# Substitutions in a minibinder against a Tle cognate immunity protein

The target is the Tle cognate immunity protein 4 C-terminal domain-containing protein from Chromobacteriaceae.

Target sequence: MKAWLSMALLAATAPALADEALTPQALEELVQCASFERYQALQPALLDVVFDKGPDWIRKNERASTLGVYAYDLKRPIRVFGAETTRLALHKEYVSVPLPSGWTMAEAASRLRLKRAPIKAAEQHYRFVGNDGPMLSAYEMPANPLAALLGAPQGEPLRYLGCSYNGASEETFLSVAAQADEMMQKARGDMERMLRDVAKPSEDQ

Starting minibinder: ITEEQIKELDKLFDLIIKYKEKGGNPDDEDSKKILKEIKEAVKEILKFKFTKAEKAQIFFAFILLEFFFFFFL

Backbone model:
Amino acid sequence: MKAWLSMALLAATAPALADEALTPQALEELVQCASFERYQALQPALLDVVFDKGPDWIRKNERASTLGVYAYDLKRPIRVFGAETTRLALHKEYVSVPLPSGWTMAEAASRLRLKRAPIKAAEQHYRFVGNDGPMLSAYEMPANPLAALLGAPQGEPLRYLGCSYNGASEETFLSVAAQADEMMQKARGDMERMLRDVAKPSEDQ
Amino acid sequence: ITEEQIKELDKLFDLIIKYKEKGGNPDDEDSKKILKEIKEAVKEILKFKFTKAEKAQIFFAFILLEFFFFFFL
């Protein structure tokens, strides 16, 4: 009983239980891989944005959003990596912005000392901040990945620059990345074989 | 598979992503709202009457997308 009462009193008086606000500076810090602690403190506010409960200055942009990648217009610009932007992209544990206008992936990798991930199917450049810190990344996402897998036209790939707060070690990231092409080839082959089998005339027709 | 059909499938997969990001707890109010939207999206998709080949293709496409969005990176 004493522990419950003490926790209730601390919760009622502690400002740390109030949501941390998503300010332009907070987004600048997150996009630039400030820390896991900063991300954890702001994660409830980020989830609110994803579920359309965010502050008015962060507005969802449906046209710029792709499958699983949620784009937002910022009424107050942010400055990250020496460039100003009014666009934020959220997906999984990534907090990103579009690659700055006029940058190539090679230029981003050179400026930010990024390494190429061992993935042939998609272009991703990365660098872990500190030992097991968050992962700074410049990467491509398909504009319409479902359309590509279903044999329909897709647009140009979209390019992003930001930070992953996934928490995976560099060893784990590289291990998964090294398997990605093989897993995709196997899954594609299995799909193609199954589609050929289903397309054959039925014997009990 | 038509552009219109892909648009509706995109809606369904996006809702599944959001449901998993919320933790997939059916007692949560946001999760209940997403489940209701998933049910409505499935109803729209069933109107297309996909062939067995198309259903298989969609199934594997969703598995591949889930790999990229939830199990990789």

All structures and effects here come from computational predictions of the interface, not from measurements.

## Trial 1: Gln57Trp

Tryptophan replaces Gln57 in the binder's third helix. The starting design cannot be placed reliably on the target, so the glutamine's contacts are unknown.

The substitution is predicted to be deleterious and is dropped. Placement remains uncertain, leaving no structural explanation.

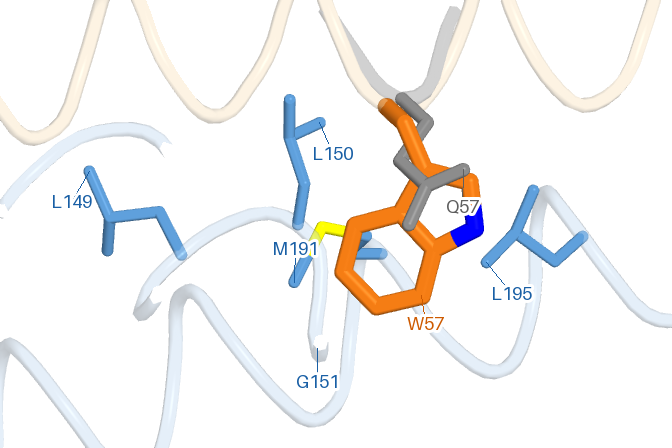
Gln57Trp, with the old side chain in gray, the new one in orange, and target residues including Leu149, Met191 and Leu195 in blue. Throughout, dashed lines are the polar contacts of just the one model drawn; the text goes by what most predictions agree on, which may be fewer bonds.

## Trial 2: Phe72Tyr

Phe72, in the binder's C-terminal tail and likewise without known contacts, gains a hydroxyl.

This is predicted to be beneficial, giving a new best design so far. The binder now adopts a defined pose, with Tyr72 against target Ile119, Ala177 and Ala180. A ring with a polar tip may suit this patch better than a wholly nonpolar one.

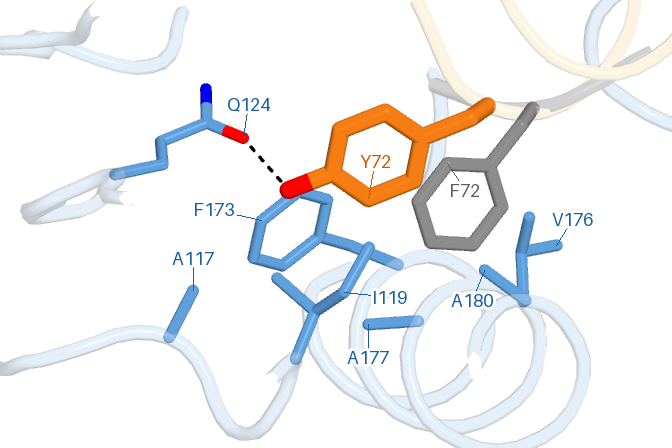
Phe72Tyr beside target Ile119, Gln124, Ala177 and Ala180.

## Trial 3: Leu73Asn

The binder's last residue, Leu73, makes a backbone hydrogen bond to target Asn166. Here it becomes asparagine.

The predicted effect is strongly deleterious, so leucine stays. The variant has no reliable pose. Asparagine is similar in size but polar, which suggests that the tail needs a hydrophobic anchor.

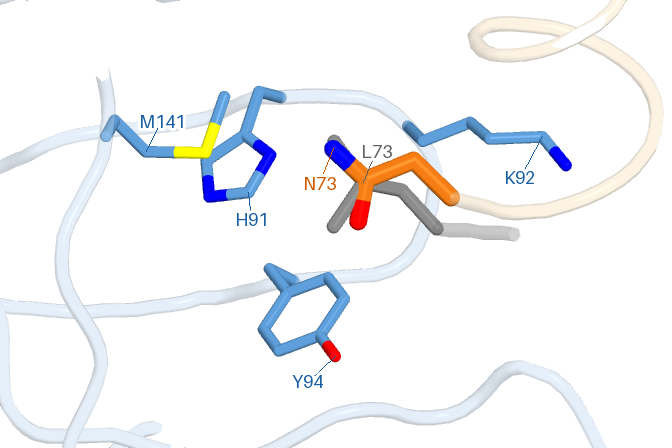
Leu73Asn with target His91, Lys92, Tyr94 and Met141.

## Trial 4: Ala56Ile

Isoleucine replaces Ala56, which touches target Met194 from the binder's third helix.

The substitution is predicted to be strongly beneficial and is carried forward. Ile56 reaches both Met194 and Leu195, probably filling hydrophobic space that alanine leaves empty. Elsewhere, binder Leu9 and Phe60 pick up target Leu146 and Ala187 respectively, and binder Asp14 hydrogen-bonds to the backbone of target Gly68.

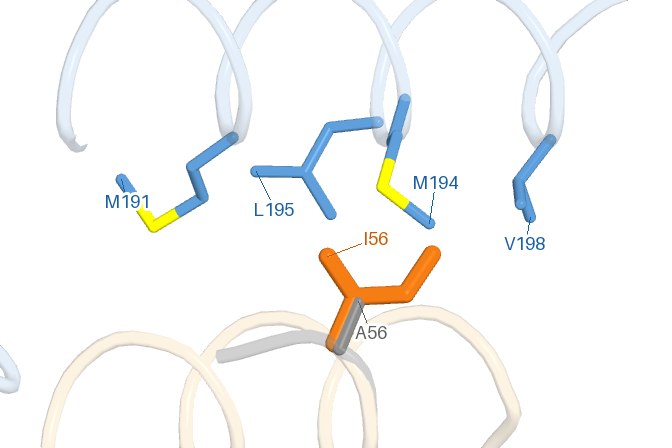
Ala56Ile among target Met191, Met194, Leu195 and Val198.

## Trial 5: Phe60Trp

One turn along, binder Phe60 lies against target Ala187, Asp190, Met191 and Met194. This trial enlarges it to tryptophan.

Predicted to be deleterious, the change is discarded. Trp60 touches the same residues, but binder Phe68 trades target Ile119 and Met184 for Met141, and binder Asp14 loses its bond to target Gly68. The larger ring may shift how the whole binder sits.

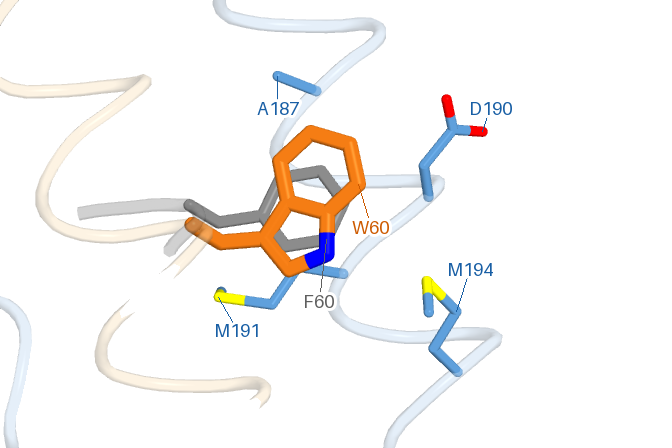
Phe60Trp against target Ala187, Asp190, Met191 and Met194.

## Trial 6: Phe13Asn, Ala61Lys and Leu64Phe

Three binder positions change together. In the first helix, Phe13 touches target Leu67. In the third, Ala61 meets target Leu149 and Leu150, and Leu64 meets target Leu149, Met184 and Ala187.

The combination is predicted to be strongly deleterious and is rejected. No dependable pose remains. Polar or charged groups facing leucines could be responsible, as could crowding by the new ring, but their effects cannot be separated.

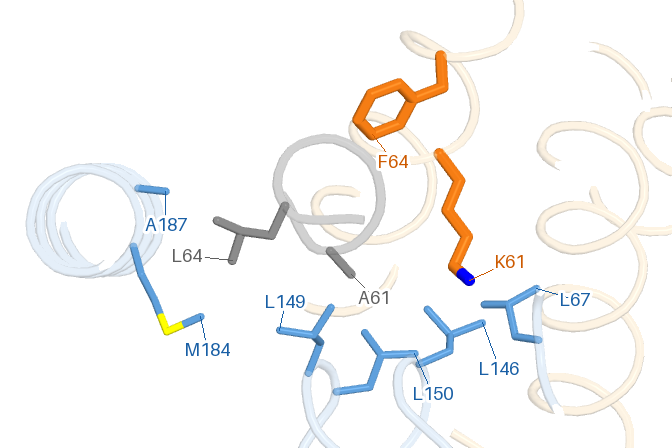
Leu64Phe and Ala61Lys laid onto the earlier design's pose, near target Leu149, Leu150, Met184 and Ala187.

## Trial 7: Phe60Tyr

Binder Phe60, still against target Ala187, Asp190, Met191 and Met194, now becomes tyrosine.

The prediction is neutral, and the best design so far keeps phenylalanine. Tyr60 retains these partners except Ala187, while gains and losses elsewhere appear to balance. The site seems to accept a hydroxyl more readily than tryptophan's second ring.

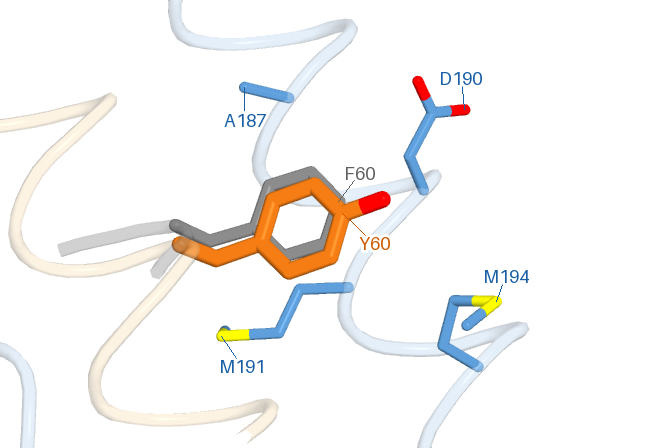
Phe60Tyr with target Ala187, Asp190, Met191 and Met194.

## Trial 8: Tyr72Asn

Asparagine replaces binder Tyr72. At this stage the tyrosine rests on target Ile119, Val176, Ala177 and Ala180, hydrogen-bonds to Gln124 and makes a backbone hydrogen bond to Lys92.

This is predicted to be deleterious, so tyrosine remains. Asn72 keeps only the backbone bond, suggesting that the side chain's packing, and perhaps its hydroxyl, helps secure the tail.

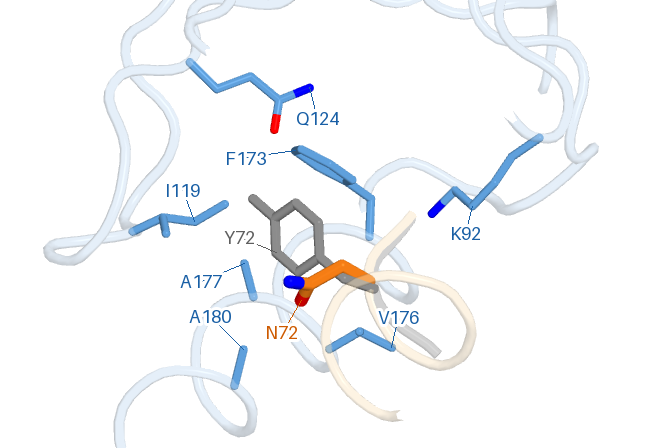
Tyr72Asn near target Lys92, Ile119, Gln124 and Ala177.

## Trial 9: Leu64Ile

Binder Leu64, in contact with target Leu149, Met184 and Ala187, changes to its isomer isoleucine.

The substitution is predicted to be beneficial and joins the best design so far. Ile64 has the same partners, and binder Phe69 loses touch with target Met141, so the contacts do not explain the gain.

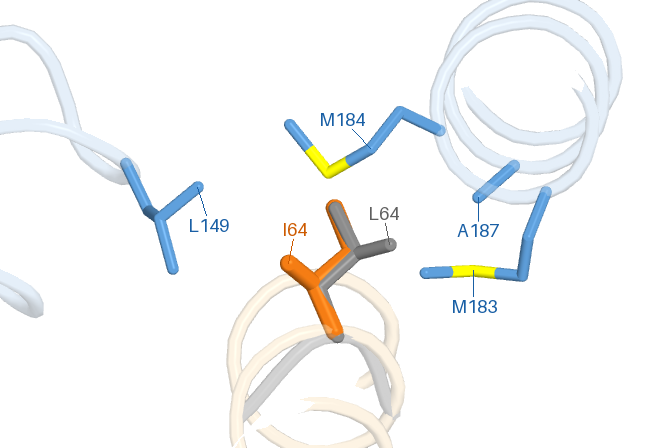
Leu64Ile among target Leu149, Met183, Met184 and Ala187.

## Trial 10: Glu21Leu, Phe60Tyr and Phe67Ile

Glu21, in the binder's first helix, only grazes target Leu47, Val50, Phe51, Tyr70 and Lys92. It changes alongside binder Phe60, on the target patch around Met191, and binder Phe67, on target Ala180 and Met183.

Together they are predicted to be beneficial, and all three are kept. Leu21 remains peripheral, Tyr60 keeps phenylalanine's partners, and Ile67 adds target Met184. Binder Ile64 and Leu65 also gain target Arg188 and Pro145 respectively. Closer packing of the third helix may help, though no single substitution can take the credit.

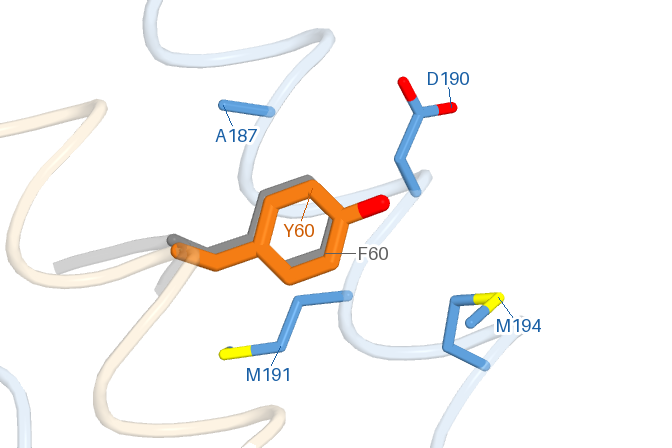
Phe60Tyr, one of this trial's substitutions, against target Ala187, Asp190, Met191 and Met194.

## Trial 11: Ile64Ala

Binder Ile64 now touches target Leu149, Met184, Ala187 and Arg188. Alanine trims it to a methyl group.

The change is predicted to be neutral and is not adopted. Ala64 keeps only Leu149 and Met184, but binder Ile6, Ala61 and Leu65 gain contacts with target leucines. These may compensate, and size alone does not seem to govern this position.

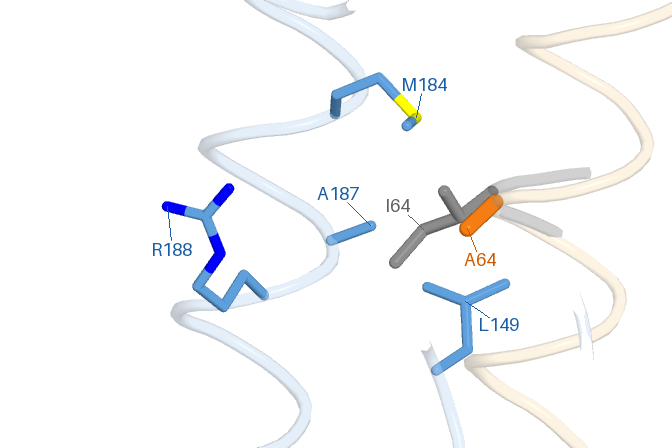
Ile64Ala beside target Leu149, Met184, Ala187 and Arg188.

## Trial 12: Leu9Val, Ile56Phe and Ile64Arg

Before these substitutions, Leu9 in the binder's first helix brushes target Leu146 and Leu150. Binder Ile56 rests on target Met194 and Leu195, and binder Ile64 on target Leu149, Met184, Ala187 and Arg188.

The set is predicted to be deleterious and is dropped. Val9 only skims Leu146, Phe56 additionally reaches target Val198, and Arg64 keeps just Met184. A positive charge in a hydrophobic site beside target Arg188 is a plausible cost, but it is not tested alone.

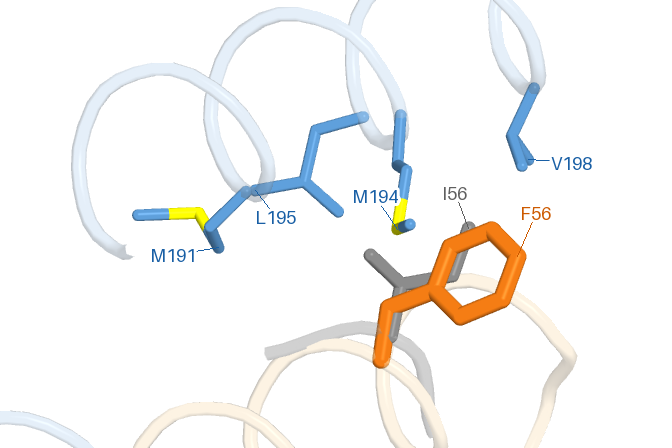
Ile56Phe with target Met191, Met194, Leu195 and Val198.

## Trial 13: Leu21Ile, Phe62Trp and Ile67Ser

Binder Leu21 sits loosely near target Phe51 and its neighbors. In the binder's third helix, Phe62 touches target Leu146, and Ile67 covers target Ala180, Met183 and Met184.

Changing all three is predicted to be deleterious, and none is retained. Ile21 settles against Phe51, but Trp62 has no consistent target partner and Ser67 hardly reaches its patch. Lost hydrophobic packing at either of the latter positions could explain the result.

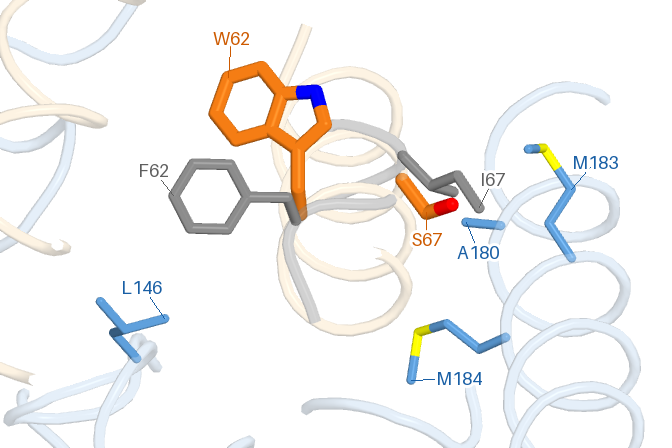
Ile67Ser and Phe62Trp with target Leu146, Ala180, Met183 and Met184.

## Trial 14: Phe68Tyr

Tyrosine replaces Phe68, which meets target Met141 and Pro142 from late in the binder's third helix.

The predicted effect is neutral, leaving phenylalanine in place. Tyr68 adds target Ala121, Ala122 and Met184, while binder Phe71 loses target Val176 and Ala180. One ring's gain may be offset by the other's loss.

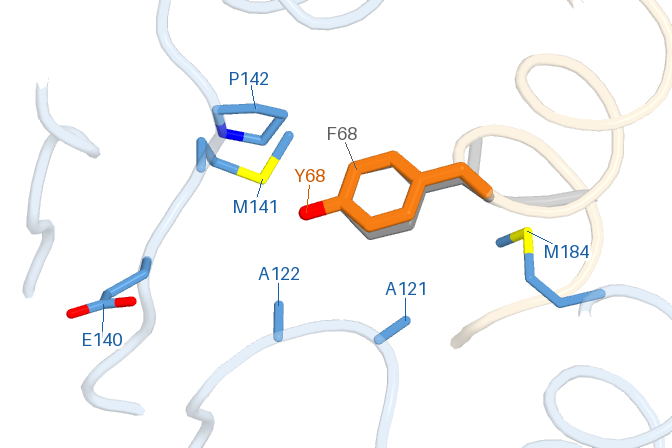
Phe68Tyr among target Ala121, Ala122, Met141, Pro142 and Met184.

## Trial 15: Asp10Glu

Asp10, in the binder's first helix, touches target Leu146. Glutamate lengthens it by one carbon.

This substitution is predicted to be neutral and is not kept. Glu10 preserves both the charge and the contact, which may be why little changes, although binder Ile17 and Phe71 lose some packing.

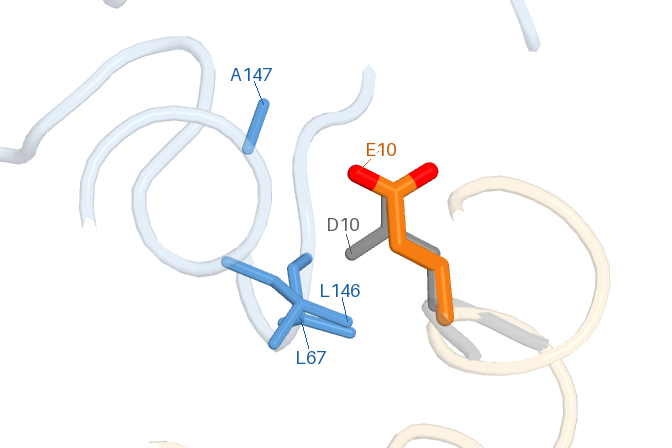
Asp10Glu near target Leu67, Leu146 and Ala147.

## The final design and what the target favors

The best design overall comes from trial 10. It carries Glu21Leu, Ala56Ile, Phe60Tyr, Leu64Ile, Phe67Ile and Phe72Tyr, and is predicted to be far better than the start, with a confidently modelled interface.

Final sequence: ITEEQIKELDKLFDLIIKYKLKGGNPDDEDSKKILKEIKEAVKEILKFKFTKAEKIQIFYAFIILEIFFFFYL

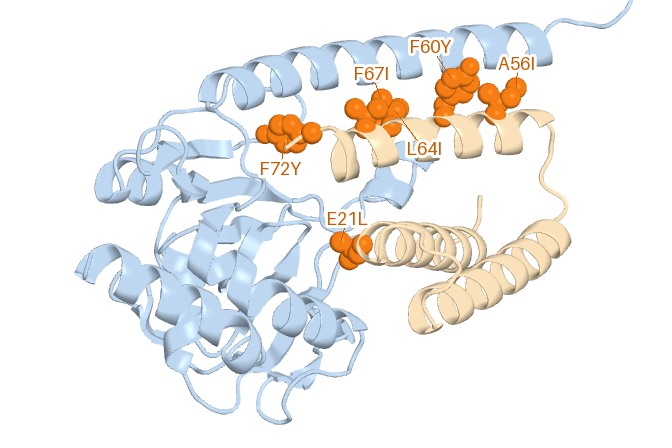
The final complex, with the target in pale blue, the binder in pale orange and side chains that differ from the start as orange spheres.

The predictions favor a largely hydrophobic face on the binder's third helix and tail, laid against the target's helical stretch from Thr172 to Val198 and its Leu146 and Leu149 patch. The other helices add support, including a hydrogen bond from binder Asp14 to target Tyr70 and a salt bridge from binder Asp30 to target Lys53.

On the binder, the clearest predicted preferences are isoleucine over alanine at 56, tyrosine at 72 and leucine at 73. Position 60 accepts phenylalanine or tyrosine, as does 68. Position 64 favors isoleucine over leucine, yet tolerates alanine. Isoleucine at 67 has support only in combination.

The predictions argue against asparagine at 72 or 73 and tryptophan at 60 or, in the starting design, at 57. With less certainty, because these come in groups, they also disfavor polar or charged side chains at 13, 61, 64 and 67, which face hydrophobic parts of the target.